# Mutating a nanobody against the RimM PRC barrel

The target is the PRC barrel domain of ribosome maturation factor RimM from Clostridium botulinum.

Target sequence: KGSYFIADLIECRVIDEDGREIGQISDVIKTGSNDVYEVKGKSEVLVPAIKDIVTNIDIENKTVTIKPLEIW

Starting nanobody, numbered sequentially along the chain: QLQLVESGGGLVQAGGSLRLSCTASGFSGSMGWFRQGPGKEREFVASIYVRYGVTYYADSVKGRFTISRDNAKNTLYLQMNSLKSEDTAVYYCAAKRRYGVLLRDNADYWGKGTRVTVSS

Here is the predicted structure of the unmutated complex.
Amino acid sequence: KGSYFIADLIECRVIDEDGREIGQISDVIKTGSNDVYEVKGKSEVLVPAIKDIVTNIDIENKTVTIKPLEIW
Amino acid sequence: QLQLVESGGGLVQAGGSLRLSCTASGFSGSMGWFRQGPGKEREFVASIYVRYGVTYYADSVKGRFTISRDNAKNTLYLQMNSLKSEDTAVYYCAAKRRYGVLLRDNADYWGKGTRVTVSS
């Protein structure tokens, strides 16, 4: 279950754990290893889809939570 | 300011191997390699998200090239095996200040490049 998932991630809001809105997922880049979320907001951020960075995915509420960006 | 210094380029016959090096002055964010062949646009080759050790490869080099990092020496490597004439290019080391993957021409810092020529 829960296996169809690129379409479910597209347009999810991406926020960080400090509450900053980073943007929306516009694409999931398949790499043969960890996927990469393309997040578009004020600028483009390519987020590795790993648990150390992506701390929550809530498909029902269309929200993906990431750790705060250290240098931006 | 971060400086990136590449080395290891040269002339090699098809089927051969080369190892490129890139020394970074004190910074160890996301790093990677791009290349630009004659008359072509610069293209992604490989990257490593240094903090987490996650690697990415262009389809054209997957299985032949290996990116790695020696953290003690602040040195990024690209091991290039089974070289083909189409791998002929100037190879650029690249780096990004904040975390995020280098997959496109989205680096903050670029080296001057090292030339690789693959003869048949």

All structures and binding effects here are computed predictions, not measurements.

## Tyr52Phe

The binder's Tyr52 rests against target Asp52 and Ile53, and this mutation removes its hydroxyl. In the variant, the predicted hold on the target is about unchanged, so the starting design remains the parent.

Phe52 keeps both contacts and adds target Ile50, while binder Tyr49 and Arg51 gain hydrogen bonds to the target backbone. The hydroxyl seems dispensable, and the added contacts bring no clear benefit.

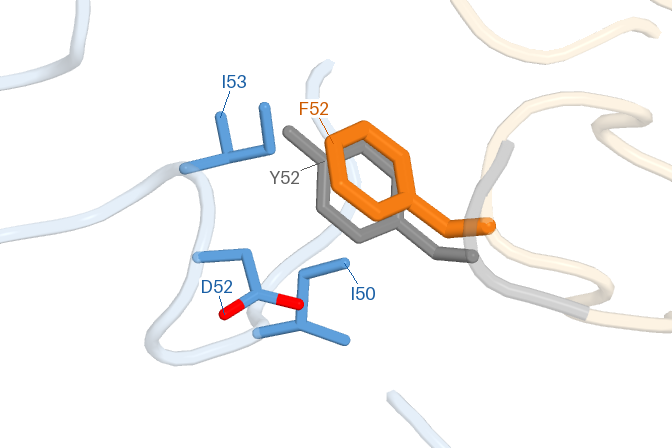
Tyr52Phe beside target Ile50, Asp52 and Ile53, with the old side chain gray, the new one orange and target residues blue. Throughout, dashed lines are the polar contacts of just the one model drawn; a bond that most other predictions lack is treated as absent in the text.

## Tyr56Phe, Tyr99Asp, Gly100Arg and Arg104Leu

Binder Tyr56 touches target Thr31 and Val36, Tyr99 meets target Leu69 and Glu70, and Gly100 grazes target Leu46. Arg104 forms salt bridges with target Glu38 and Glu44.

The variant's modelled grip loosens, and the parent stays. No reliable binding arrangement emerges, but losing the salt bridges and placing a carboxylate near target Glu70 are plausible costs.

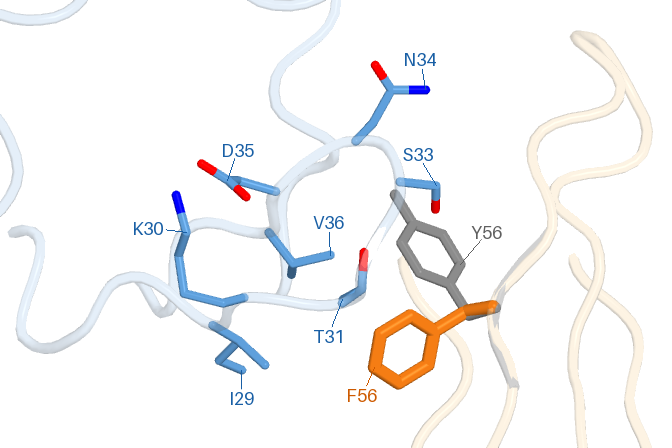
Tyr56Phe overlaid on the parent's pose, near target Thr31 and Val36.

## Tyr49Arg, Tyr52Arg, Val54Ile and Arg97Thr

Both binder tyrosines lean on target Ile53, with Tyr52 also reaching target Asp52. Val54 brushes target Asn34 and Ile50, and Arg97 skims target Ile71.

The predicted effect is a looser hold, so the parent is kept. The variant's placement is uncertain, though arginines may be poor replacements for rings beside a nonpolar isoleucine.

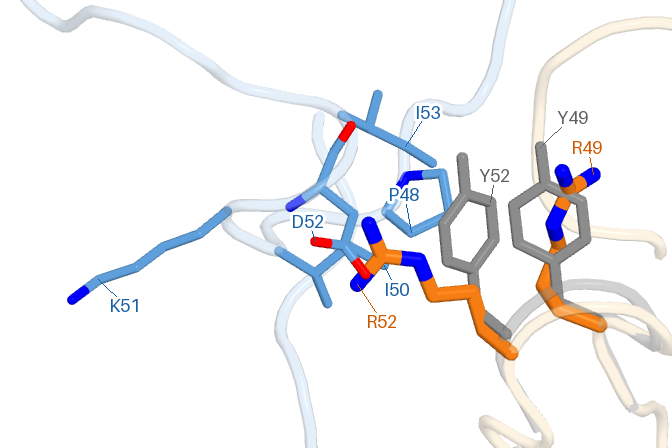
Tyr52Arg and Tyr49Arg overlaid on the parent's pose, near target Ile50, Asp52 and Ile53.

## Tyr49Leu, Arg51Lys and Leu103Ile

Binder Tyr49 contacts target Ile53, Arg51 forms a salt bridge with target Glu70, and Leu103 sits against target Ile29, Val36 and Leu46.

Predicted binding moves upward, and this variant becomes the parent. Leu49 meets target Pro48, Lys51 hydrogen-bonds to the backbone of target Ile71, and Ile103 keeps the same nonpolar partners. The shapes may fit better, but no single mutation can take the credit.

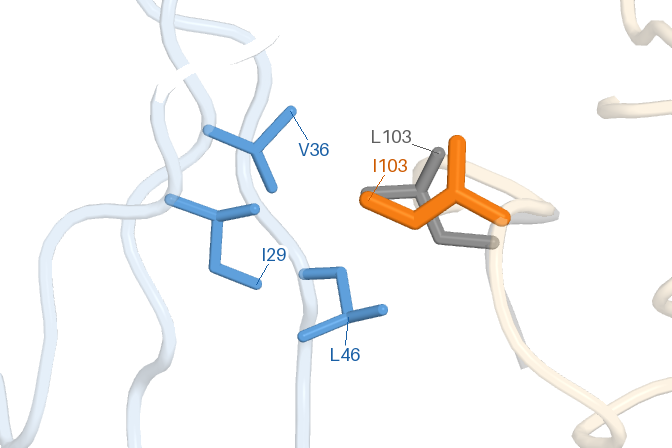
Leu103Ile with target Ile29, Val36 and Leu46.

## Val54Ile, Lys96Gln and Tyr99Val

In the parent, Val54 touches target Ile50, Tyr99 touches target Leu69, and Lys96 has no consistent partner.

Weaker binding is computed, and the parent stands. Without a dependable model of the complex, contacts cannot explain the loss.

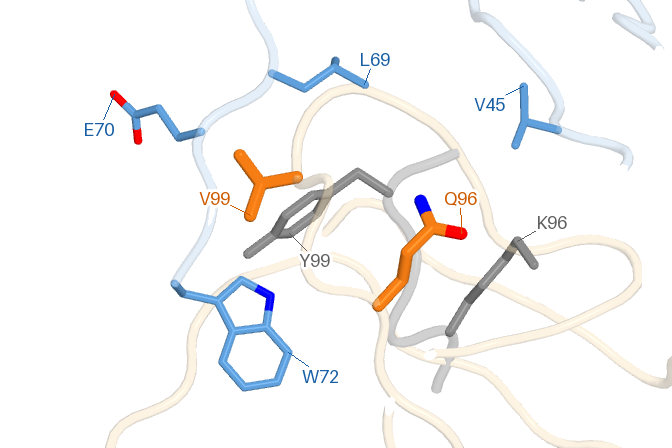
Tyr99Val and Lys96Gln with target Val45, Leu69, Glu70 and Trp72.

## Lys51Arg, Tyr99Ile, Ile103Lys and Asn106Leu

Binder Lys51 bonds to the backbone of target Ile71, and Tyr99 meets target Leu69. Ile103 covers target Ile29, Val36 and Leu46, the last of which binder Asn106 grazes.

In this variant, the predicted hold is far weaker, and the mutations are dropped. Its position on the target is unresolved. One likely cost is Lys103, which would bring a charge onto a hydrophobic patch.

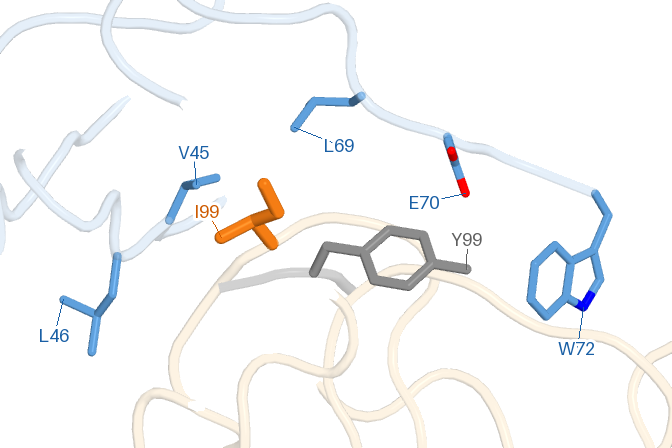
Tyr99Ile with target Leu69, Glu70 and Trp72.

## Gly29Ser, Tyr52Ser, Val54Ile and Tyr99Val

Binder Gly29 makes no lasting contact. Tyr52 lies against target Ile50, Asp52 and Ile53, Val54 against target Ile50, and Tyr99 against target Leu69.

The modelled grip tightens, and all four mutations carry forward. Ser52 hydrogen-bonds with the backbone of target Trp72, partly through its own backbone. Ile54 adds target Ile53, Val99 adds target Trp72, and Ser29 remains unengaged. Binder Lys51 and Tyr56 gain hydrogen bonds to the backbones of target Glu70 and Asp35, respectively, while Lys62 loses its bond to target Thr31.

Smaller residues at 52 and 99 may make room for the target's tryptophan. Val54Ile and Tyr99Val also appear in an earlier losing variant, so the accompanying mutations matter.

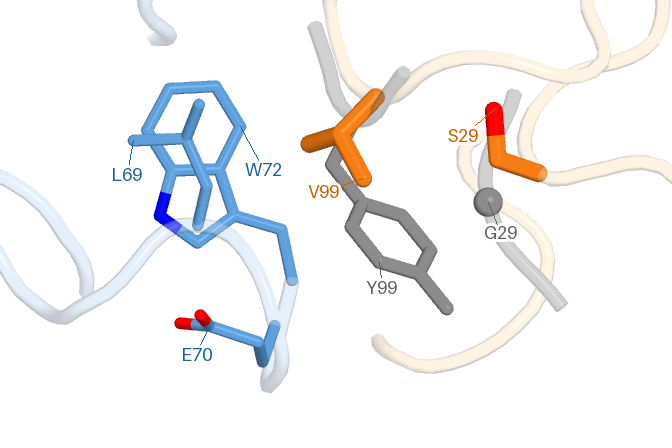
Tyr99Val and Gly29Ser, with target Leu69, Glu70 and Trp72.

## Val99Gln

Binder Val99 nestles against target Leu69 and Trp72. Changing it to glutamine gives a looser predicted hold, so valine stays.

Gln99 keeps the leucine contact but loses the tryptophan. A compact nonpolar side chain probably bridges the two better than a flexible amide.

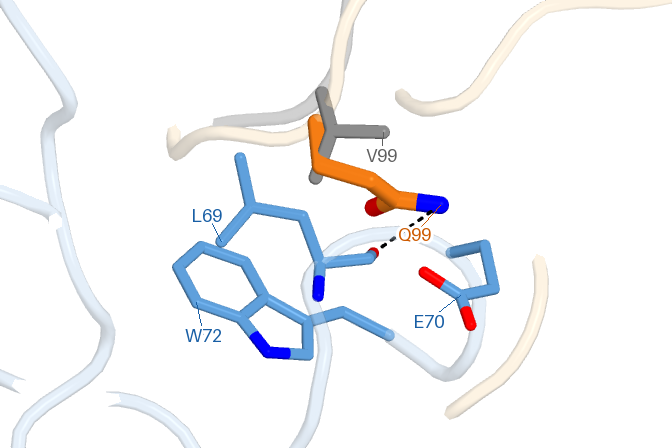
Val99Gln with target Leu69, Glu70 and Trp72.

## Asn106Asp

Binder Asn106 only brushes target Leu46, and aspartate adds a negative charge at similar size. The direction of predicted binding is upward, and Asp106 joins the parent.

The new carboxylate lies close to target Glu44, where like charges should repel. The contacts do not explain this gain.

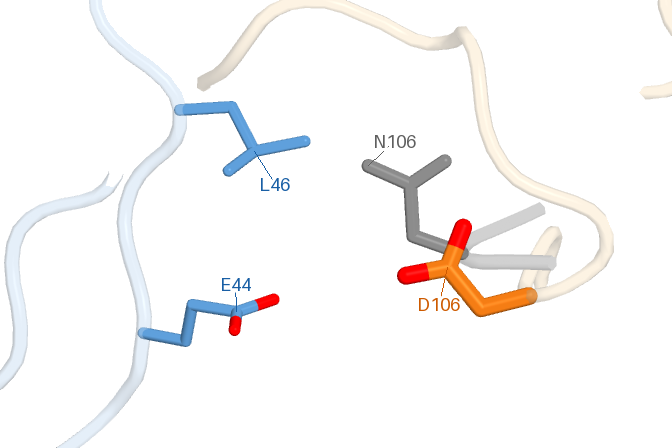
Asn106Asp with target Glu44 and Leu46.

## Lys96Gln

Binder Lys96 now makes glancing contact with target Leu46. Tighter binding is computed for the glutamine variant, which becomes the parent.

Gln96 has no steady target partner, so the benefit may be indirect, through charge or loop shape. The parent now contains all of Val54Ile, Lys96Gln and Tyr99Val, a set that fares worse in the earlier background.

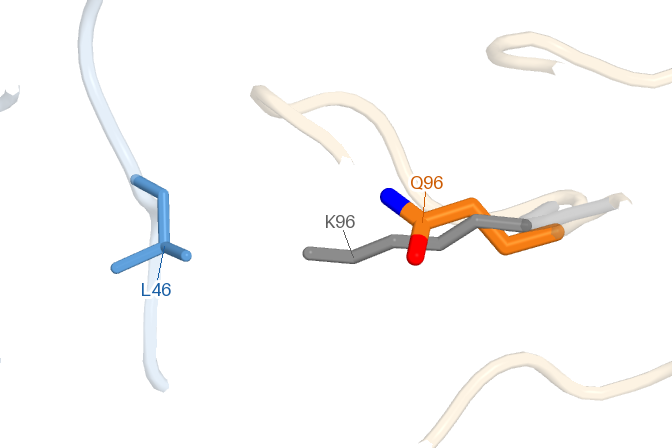
Lys96Gln with target Leu46.

## Leu49Asp

In the current parent, Leu49 rests on target Trp72. In the aspartate variant, the predicted hold is far weaker, and leucine is retained.

No trustworthy pose is found. Pressing a carboxylate against the indole ring would probably strip away its water with little compensation.

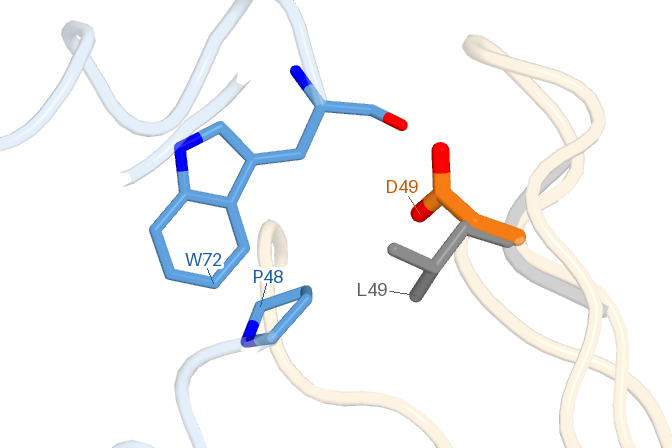
Leu49Asp overlaid on the parent's pose, near target Pro48 and Trp72.

## Tyr56Leu

Binder Tyr56 spreads across target Thr31, Ser33, Asn34, Val36 and Pro48, and hydrogen-bonds to the backbone of target Asp35. The variant's modelled grip neither tightens nor loosens appreciably, so the parent stays.

Leu56 only skims that surface. Binder Tyr57 gains a backbone bond with target Ser33 and Arg104 reaches target Leu46, while Asp59 loses its bond to target Gly32. These adjustments may offset the missing ring.

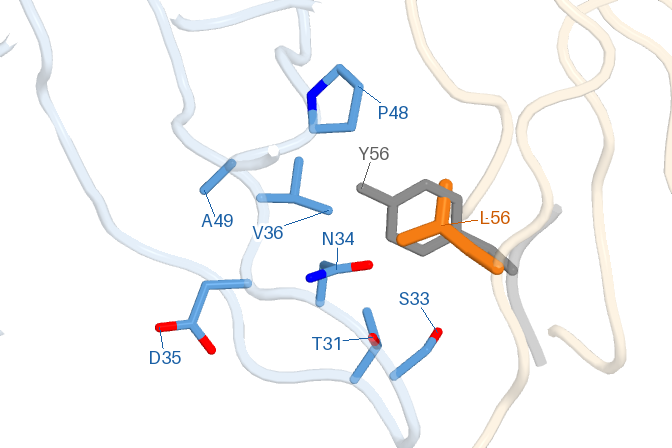
Tyr56Leu with target Thr31, Ser33, Asn34, Asp35, Val36 and Pro48.

## Ile54Leu, Val101Trp and Ile103Trp

Binder Ile54 contacts target Ile50 and Ile53. Val101 fits against target Val36, Leu46 and Pro48, pairing backbones with that leucine, and Ile103 covers target Ile29, Val36 and Leu46.

The predicted effect is a much looser hold, and the variant is discarded. It cannot be placed reliably. Two tryptophans probably overcrowd a surface that small branched residues already fill.

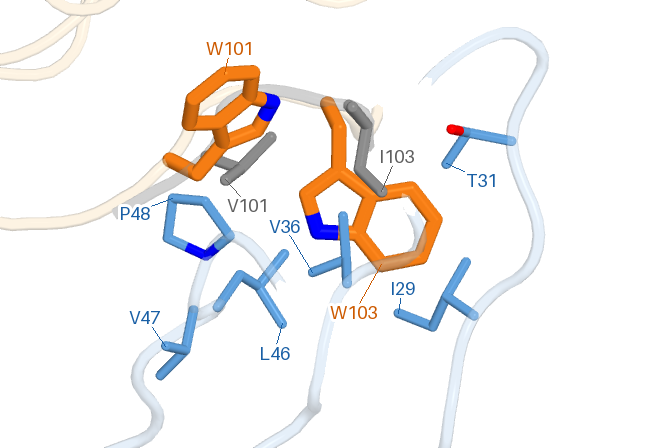
Val101Trp and Ile103Trp overlaid on the parent's pose, near target Ile29, Val36, Leu46 and Pro48.

## Lys51Met, Ser52Ile and Ile103Val

Binder Lys51 and Ser52 both touch target Trp72 and bond to the target backbone, at Glu70 and Trp72 respectively. Ile103 spans target Ile29, Val36 and Leu46.

Predicted binding moves sharply downward, leaving the parent in place. Met51 and Ile52 lack those hydrogen bonds, Val103 and Val101 both lose their packing against target Leu46, and binder Asp59 releases target Gly32. Polar and nonpolar losses may both contribute.

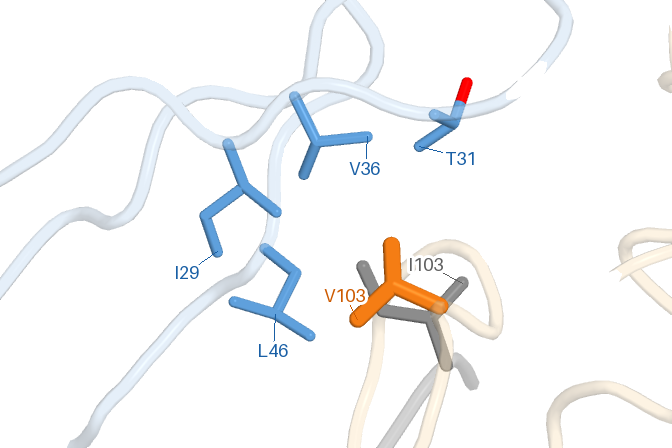
Ile103Val with target Ile29, Thr31, Val36 and Leu46.

## Lys51Gln, Val101Asn, Ile103Thr and Arg104Asn

Binder Lys51 engages target Glu70 and Trp72, Val101 and Ile103 cover the patch around target Val36 and Leu46, and Arg104 pairs with target Glu38 and Glu44.

Far weaker binding is computed, and none of the mutations is kept. The geometry is uncertain, but polar residues on the hydrophobic patch and the loss of the arginine's charge are both likely penalties.

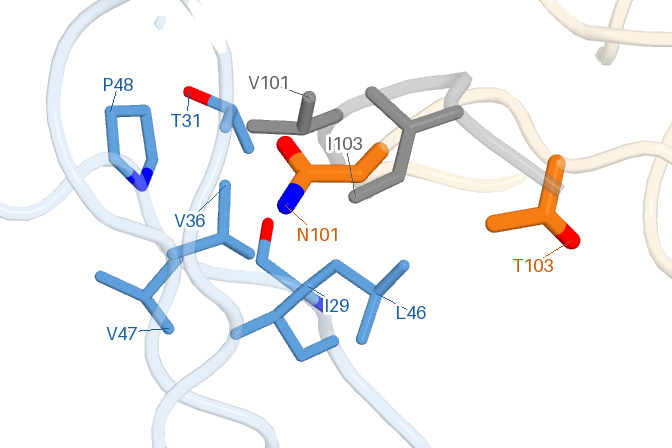
Val101Asn and Ile103Thr overlaid on the parent's pose, near target Ile29, Val36, Leu46 and Pro48.

## Leu49Arg

A long, positive side chain replaces binder Leu49 beside target Trp72. In this variant, the predicted hold is far weaker, so leucine remains.

No convincing complex emerges. Arginine can stack on tryptophan, but this site seems to accept neither sign of charge.

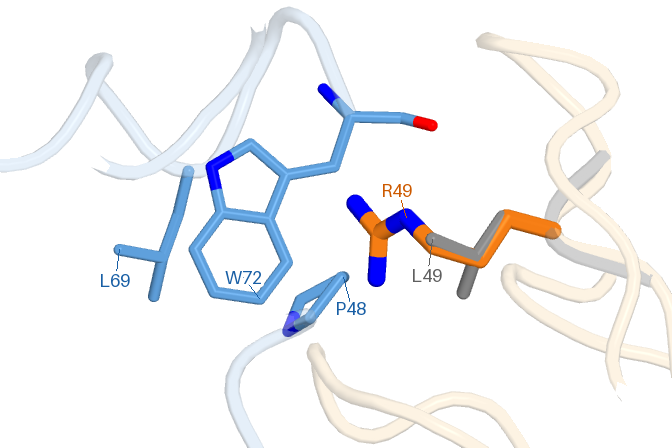
Leu49Arg overlaid on the parent's pose, near target Pro48, Leu69 and Trp72.

## Leu49Ile

Binder Leu49, lying against target Trp72, becomes an isomer that branches nearer the backbone. The modelled grip loosens greatly, and the parent is kept.

Ile49 still touches the tryptophan, but binder Tyr57 loses its backbone bond with target Gly32. The altered branching may shift the binder's strands, though the contacts hardly explain so large a loss.

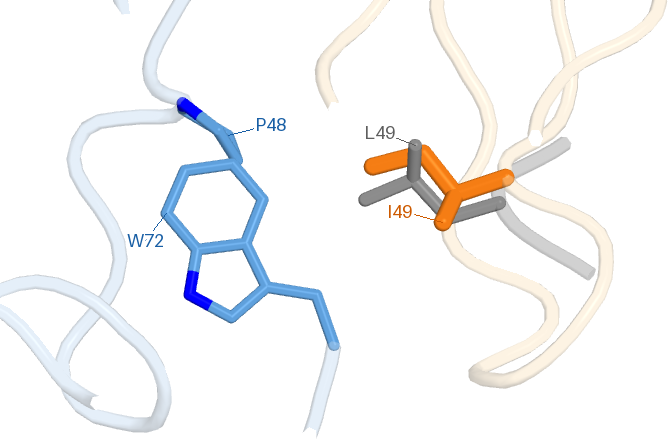
Leu49Ile with target Pro48 and Trp72.

## Leu49Pro

Proline replaces the same binder leucine next to target Trp72. The predicted effect is a far looser hold, and the mutation is rejected.

The variant has no well-defined placement. Proline lacks a backbone NH and restricts the chain, so it may distort the strand that carries it.

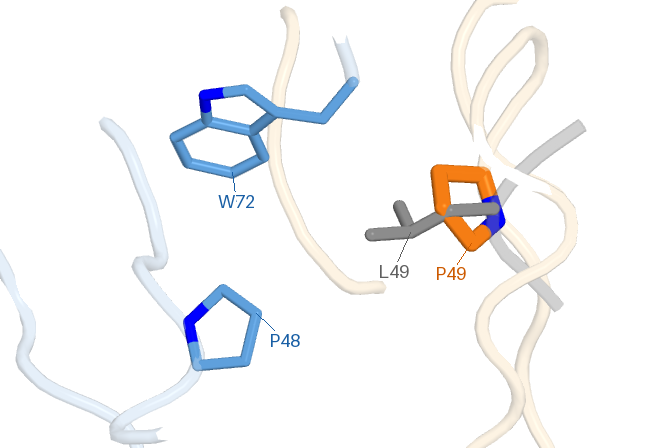
Leu49Pro with target Pro48 and Trp72.

## What this target wants from a binder

The best design carries Gly29Ser, Tyr49Leu, Arg51Lys, Tyr52Ser, Val54Ile, Lys96Gln, Tyr99Val, Leu103Ile and Asn106Asp. Its predicted binding is far better than the starting design's, and its interface is modelled with confidence.

Final sequence: QLQLVESGGGLVQAGGSLRLSCTASGFSSSMGWFRQGPGKEREFVASILVKSGITYYADSVKGRFTISRDNAKNTLYLQMNSLKSEDTAVYYCAAQRRVGVLIRDDADYWGKGTRVTVSS

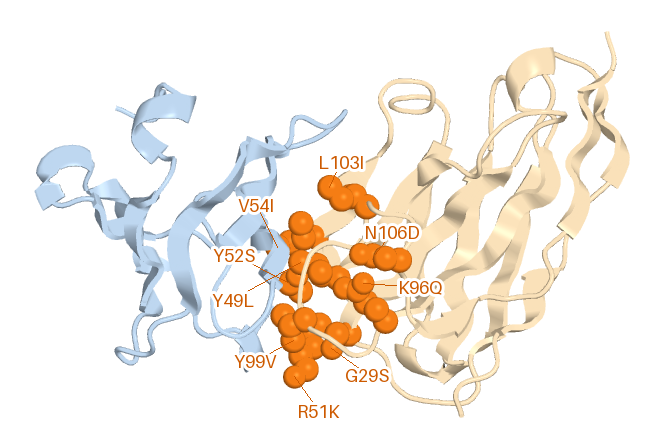
The final complex, with the target pale blue, the binder pale orange and side chains that differ from the start as orange spheres.

The predictions favor modestly sized aliphatic residues on the target's nonpolar surfaces. Binder Val101 and Ile103 cover target Ile29, Val36, Leu46 and Pro48, while Ile54 meets target Ile50 and Ile53. Binder Leu49 and Val99 both contact target Trp72 and are supported by single mutations. At 49, even isoleucine is a poor substitute.

Around this core, the favored design uses Lys51 and Ser52 to hydrogen-bond to the backbone of target Glu70 and Trp72, and a positive Arg104 to pair with target Glu38 and Glu44, although the evidence for these comes from grouped mutations. Binder Tyr56, Tyr57, Asp59 and Lys62 line the loop around target Gly32, with leucine tolerated at 56. Binder Gln96 and Asp106 each improve predicted binding for reasons the contacts leave open.

The predictions argue against charge or proline at 49 and glutamine at 99. Less directly, they disfavor bulky or polar residues at 101 and 103, and giving up the hydrogen bonds at 51 and 52 or the salt bridges at 104.